# Editing a minibinder against dihydroorotate dehydrogenase

The starting design is a 94-residue helical minibinder that lays its first helix across a Clostridiaceae dihydroorotate dehydrogenase, or possibly one domain of it.

Target sequence: MTALVVGADKLGNIPDILNEEGITDFIHWKGRKKGMRNMTIPKNIDMVIVLYDYIEHNLAKIIKKEIKNIEVPCVFAKRSVSDLKIQLEKCRECRKCVKNM

Starting design: SSKNLLRLQMMIGYNAFLEFQVKNAGEQFTDPKERKEEIEETKEDIEEIREASKKRLKKYRDKYSKKERKALKKLSKAQVKILKALLKELKKSQ

Folding the sequences together gives this model.
């Protein structure tokens, strides 16, 4: 499973948390990287994770535009281990309910 | 069903994201041109949500449970309230 991680400059322990949730690959959009003008969400990802307390306003504008028609799960969390785990767990539980159609 | 549940959860998270922007509007939108742009975009977002909410309730009556439709309406109303608070914060420096 591949995620797009949006926000923050350094991820710290976040890759370990992603691994625990079965997210073995990720693309990282840093919150302050130069040249983030024409970014679109890659088509070959399984979910988007937005670290909304560490996101520069121009990147936030891009996310607001891109999620209007998003086709994959999008999770919003603070860049704390506890909050990210909670939000990923909630998203996982919703996906489980899907499989019980 | 499944897409409905994921969308509802995404709306909850998106509303938390918007609340964070309200808290930090004075620090993030310091450039007058960017601030004015954000005001107009926020007004447009409010109108889009209102129109989409009307069309979605009518169009999705067969796809959403009664409980899900109540949750969707509540989250959309909350989103509009948060966006109005954002407008208020953005306009304070004009």
């Amino acid at each position: 499973m591949t995620a797009l991680v949006v926000g923050a400059d350094k991820l710290g322990n976040i890759p370990d948390i992603l691994n625990e949730e079965g997210i073995t690959d990720f693309i990282h959009w840093k919150g302050r990287k130069k040249g983030m003008r024409n970014m679109t969400i890659p088509k070959n990802i399984d979910m988007v994770i937005v670290l909304y307390d560490y996101i520069e306003h121009n990147l936030a504008k891009i996310i607001k535009k891109e999620i209007k028609n998003i086709e994959v799960p999008c999770v919003f969390a603070k860049r704390s281990v506890s909050d990210l785990k909670i939000q990923l767990e909630k998203c996982r539980e919703c996906r489980k309910c899907v499989k019980n159609m | 069903s499944s897409k409905n549940l994921l969308r509802l959860q995404m709306m909850i998270g998106y509303n938390a994201f918007l609340e964070f922007q309200v808290k930090n509007a004075g620090e993030q939108f310091t450039d007058p041109k960017e601030r004015k742009e954000e005001i107009e975009e926020t007004k447009e977002d409010i109108e889009e949500i209102r129109e989409a909410s009307k069309k979605r309730l009518k169009k999705y009556r067969d796809k959403y449970s009664k409980k899900e439709r109540k949750a969707l309406k509540k989250l959309s109303k909350a989103q509009v309230k948060i966006l109005k608070a954002l407008l208020k914060e953005l306009k304070k420096s004009q």

On the binder's helix 1, L6, M10, Y14, F17 and F20 cover a largely nonpolar strip of the target that includes P73, C74, F76 and Y52. The binder's F29, in a loop, rests against target H57, while acidic residues on helix 2 pair with target K61, K64 and K68.

All structures and outcomes here come from computational prediction, and real binding may differ. Each variant edits the binder and is compared with the parent sequence, the best design up to that point.

## 1. L6K/Y14F

Predicted affinity decreases with L6K/Y14F. Lysine at position 6 still reaches target C94 but loses leucine's contact with P73. F14 keeps the tyrosine's neighbours, target K64, I67 and F76. Either the new charge or the missing hydroxyl could be responsible.

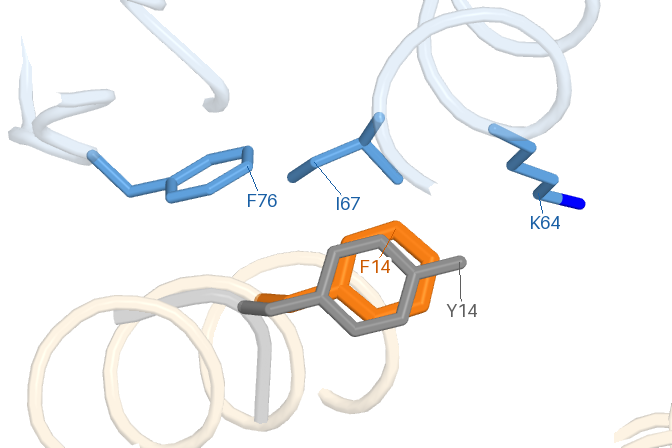
Y14F beside target K64, I67 and F76, with the old side chain gray, the new one orange and the target's residues blue. Here and below, any dashes link polar atoms that lie close in one sampled model; the text counts only contacts that most of the models share.

## 2. F17Q/E48L

The F17Q/E48L variant is far less likely to bind, by the model, and cannot be placed reliably on the target. In the parent, F17 nestles among target Y52, A60, K64 and F76, and E48 pairs with target K68. Removing an aromatic anchor and a salt bridge together leaves the blame unassigned.

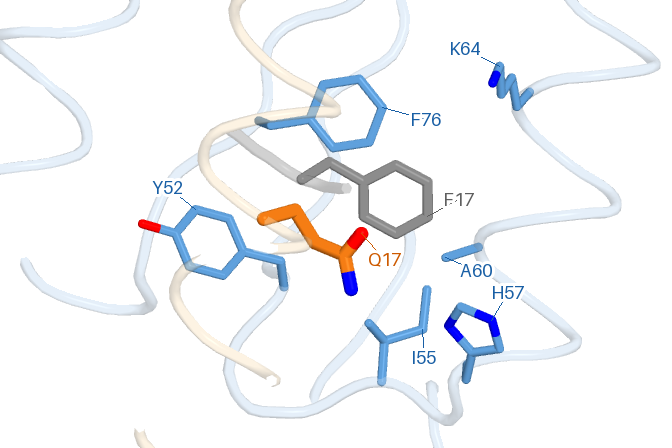
F17Q with target Y52, A60, K64 and F76.

## 3. L6Q

L6Q leaves predicted affinity about the same. Glutamine only grazes target P73 and C94, where leucine sat snugly. The binder's L5 also leaves C94, and its E37 loses a salt bridge to target K61, so these contacts appear dispensable.

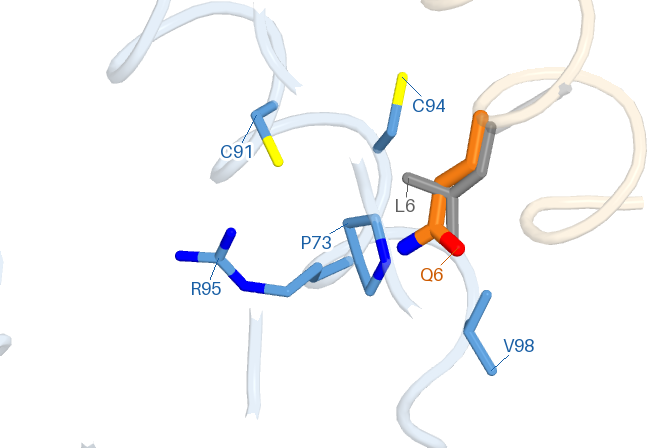
L6Q near target P73 and C94.

## 4. G13A

With G13A, predicted affinity decreases sharply, and no dependable pose emerges. The binder's G13 just brushes target F76. Alanine adds only a methyl group, which suggests that helix 1 passes too close to the target here to leave room for a side chain.

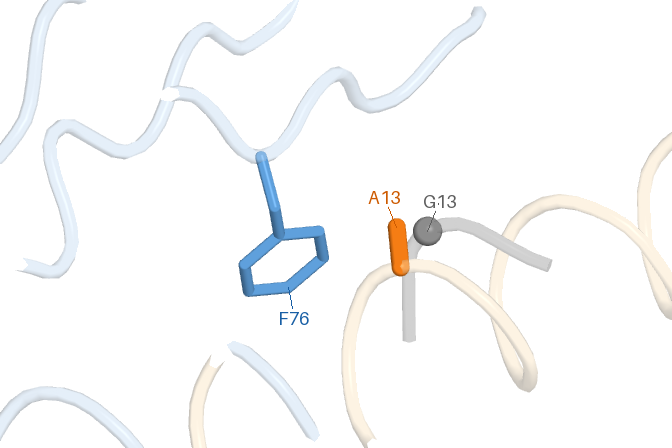
G13A next to target F76.

## 5. G13L/E34Y

By the model, G13L/E34Y makes binding much less likely, and the binder's placement is again uncertain. Alanine was already poorly tolerated near target F76, so the bulkier leucine is a plausible cause. Any effect of changing E34, which skims target H57 in the parent, is hidden.

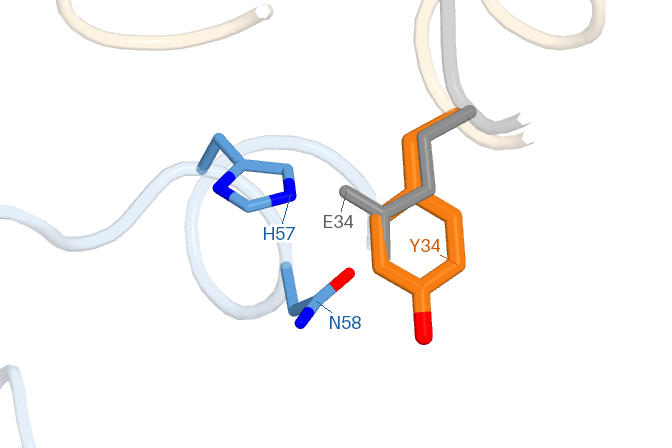
E34Y near target H57 and N58, with the variant laid onto the earlier design's pose.

## 6. Q9S/D45E

Q9S/D45E brings no real change in predicted affinity. The shorter serine gives up glutamine's faint contacts with target K90, C91 and C94. On helix 2, the longer E45 pairs with target K64 instead of K68, so an acid here can apparently use either lysine.

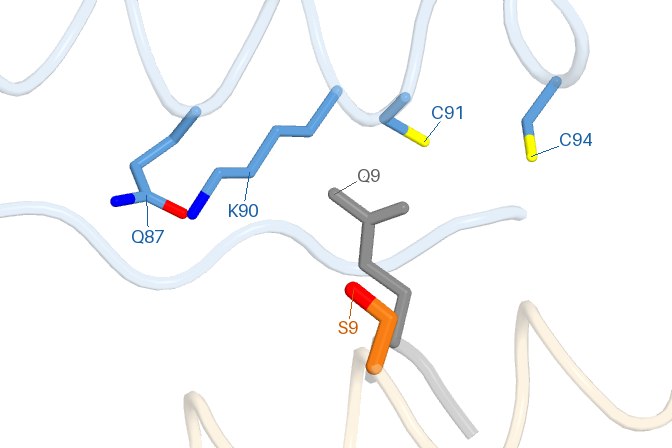
Q9S with target Q87, K90, C91 and C94.

## 7. S2T/F17Y

Binding becomes less likely with S2T/F17Y, by the model. T2 lies against target V98 as serine did. Y17 keeps target Y52 and A60 but loses K64 and F76, and the binder's E38 switches from target K64 to K61. The added hydroxyl may suit this nonpolar pocket poorly, though its effect is not isolated.

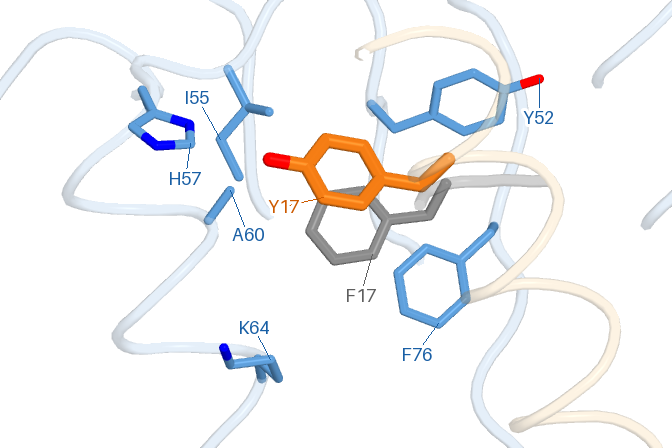
F17Y among target Y52, A60, K64 and F76.

## 8. F29Y/E34L

Predicted affinity holds steady with F29Y/E34L. Tyrosine preserves the loop's aromatic contact with target H57, and L34 sits against that histidine more fully than glutamate did. The extra nonpolar contact brings no evident gain.

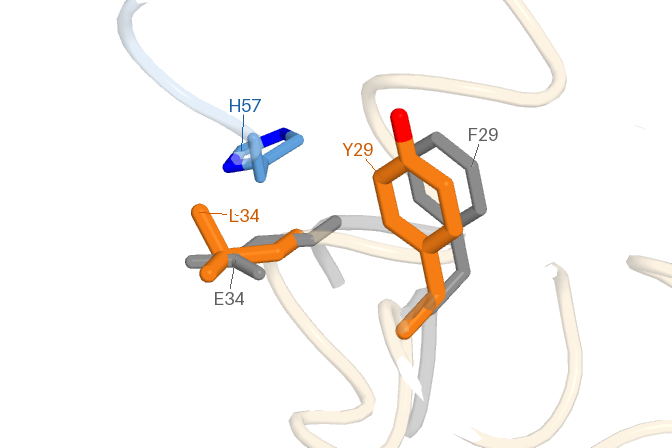
F29Y and L34 from E34L around target H57.

## 9. Q9N/R56L

Q9N/R56L decreases predicted affinity. N9 retains only a glancing contact with target C94, and binder position 56 stays clear of the target with either side chain. The pose shifts: binder M10 trades packing against target C74 for a backbone hydrogen bond, and Y14 leaves target K64. The contacts do not reveal which edit moves it.

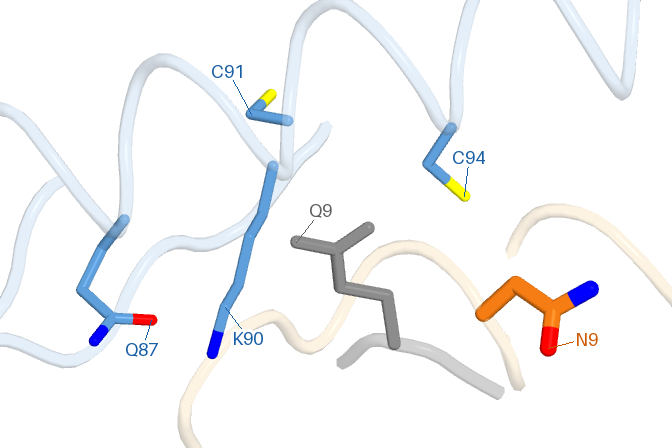
Q9N near target Q87, K90, C91 and C94.

## 10. Q28R

Q28R makes the design more likely to bind, by the model. At the end of helix 1, glutamine scarcely reached target I55, whereas the longer arginine hydrogen-bonds to its backbone and may pin that end down.

Elsewhere, binder R7 gains a hydrogen bond to the backbone of target I67, and M10 settles against the same residue. Binder F17 exchanges target K64 for I55, and E38 loses its K64 salt bridge. Q28R joins the parent sequence.

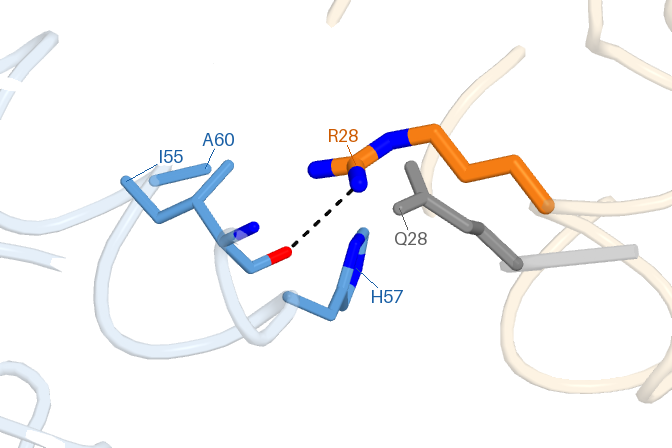
Q28R with target I55, H57 and A60.

## 11. S2A/M10N

For S2A/M10N, predicted affinity decreases. A2 loosens the contact with target V98. The parent's M10 spans target I67, C74 and F76, while asparagine keeps only C74 of these and hydrogen-bonds to the backbone of V72 and C74. Those bonds may be a poor substitute for nonpolar coverage, although S2A could also contribute.

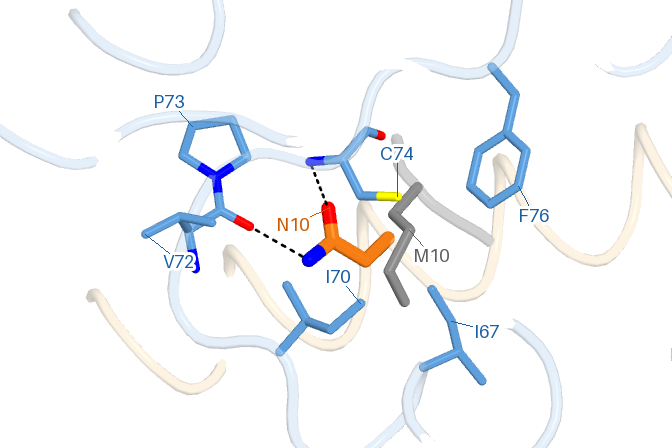
M10N among target I67, V72, C74 and F76.

## 12. E44A/S93L

Predicted affinity increases with E44A/S93L. Neither position, on helices 2 and 3 respectively, holds a lasting contact with the target before or after. Binder R7 adds a hydrogen bond to the backbone of target I70, and R28 gains packing and a backbone hydrogen bond with target H57.

Alanine and leucine both favor helices and might steady the fold, but the contacts offer no direct explanation. Both edits are carried forward alongside Q28R.

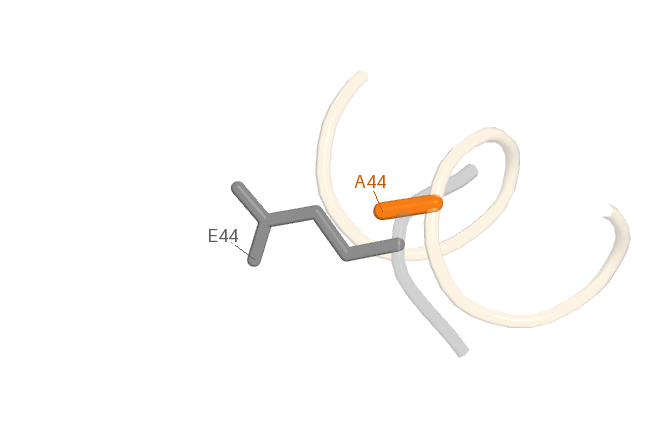
E44A, with no target residue close enough to draw.

## 13. E34W

E34W is about as likely to bind as its parent, by the model. Glutamate only brushed target H57, while tryptophan spreads across the target's R37, H57 and N58. Binder E38 takes over the salt bridge to target K61 from binder E37. As with leucine, covering more surface here seems to add little.

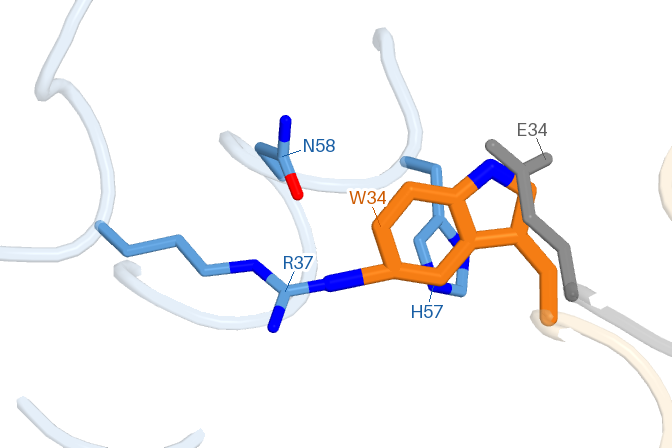
E34W with target R37, H57 and N58.

## 14. F29H/E37Q

F29H/E37Q is less likely to bind, by the model. H29 lets go of target H57, and neutral Q37 cannot keep the salt bridge to target K61. Binder R7 also loses its hydrogen bonds to the backbone of target I67 and I70, as does R28 with I55. Earlier variants lost the E37 bridge harmlessly, which hints at F29H without proving it.

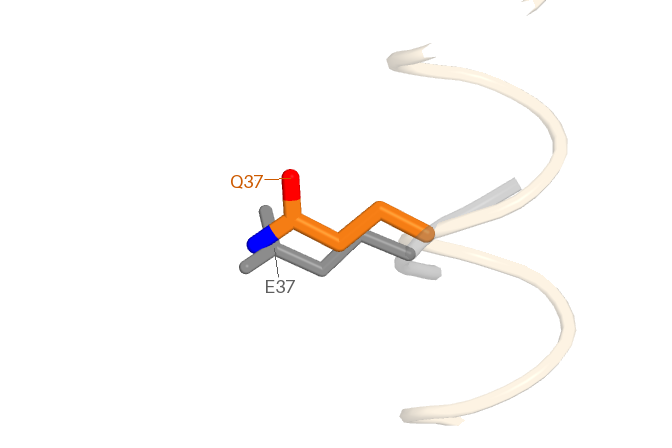
E37Q with the old binder laid onto the new pose and no target residue close enough to draw.

## 15. M10V/F17I

A large decrease in predicted affinity follows M10V/F17I. V10 keeps target I67, I70 and C74 but falls short of F76. I17 keeps target I55 and F76 but loses Y52 and A60, and the pose shifts. Both replacements are nonpolar, so their smaller, branched shapes are the likely problem.

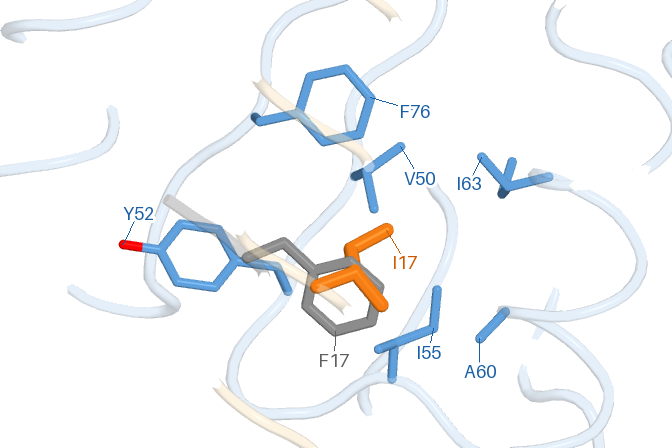
F17I among target Y52, I55, A60 and F76.

## 16. F17H

With F17H, predicted affinity decreases steeply. Histidine still meets target Y52, A60 and F76 and adds a hydrogen bond to H57, but it loses I55. Binder M10 and Y14 also slip away from target I70 and I67, respectively. This single edit suggests that a smaller, polar ring cannot stand in for phenylalanine.

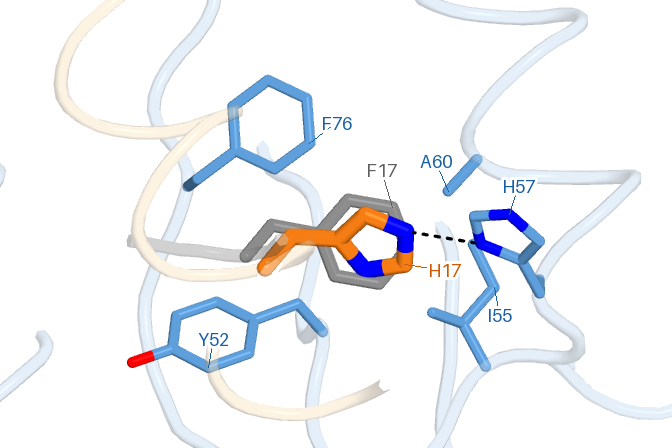
F17H with target Y52, I55, H57, A60 and F76.

## What the target wants

The best design overall carries Q28R/E44A/S93L. By the model, it is far more likely to bind than the starting design, and its interface is predicted with confidence.

Final design: SSKNLLRLQMMIGYNAFLEFQVKNAGERFTDPKERKEEIEETKADIEEIREASKKRLKKYRDKYSKKERKALKKLSKAQVKILKALLKELKKLQ

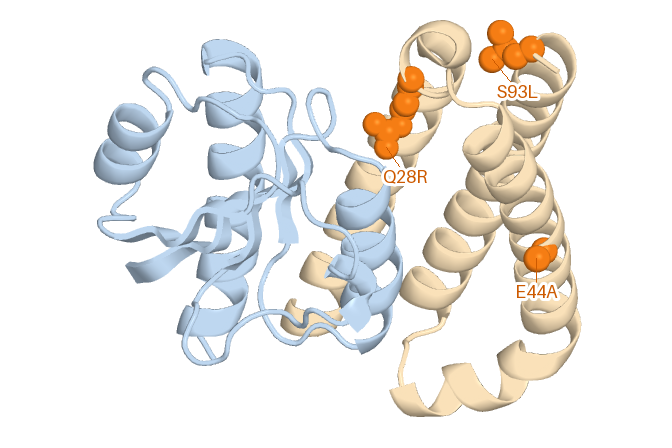
The final complex, with the target pale blue, the binder pale orange and side chains that differ from the start shown as orange spheres.

The predictions favor a close-fitting, nonpolar face on the binder's helix 1. They support phenylalanine at position 17, among target Y52, I55, A60 and F76, and glycine at 13, where even alanine is costly. M10 and Y14 cover target I67 and F76 and look worth keeping, though they were only edited in pairs with other positions. F20, never edited, lies against target Y52 and D53.

Around that core, the model favors arginine at binder position 28, which reaches the backbone of target I55, while R7 holds the backbone of target I67 and I70. Phenylalanine or tyrosine at 29 suits target H57. Helix 2 acids complement the target's lysines, though individual pairings look interchangeable, and A44 and L93 help as a pair without direct contact.

The predictions argue against adding a side chain at 13, putting polar or smaller residues at 17, or shortening M10. Extra bulk at 34 brings no predicted benefit.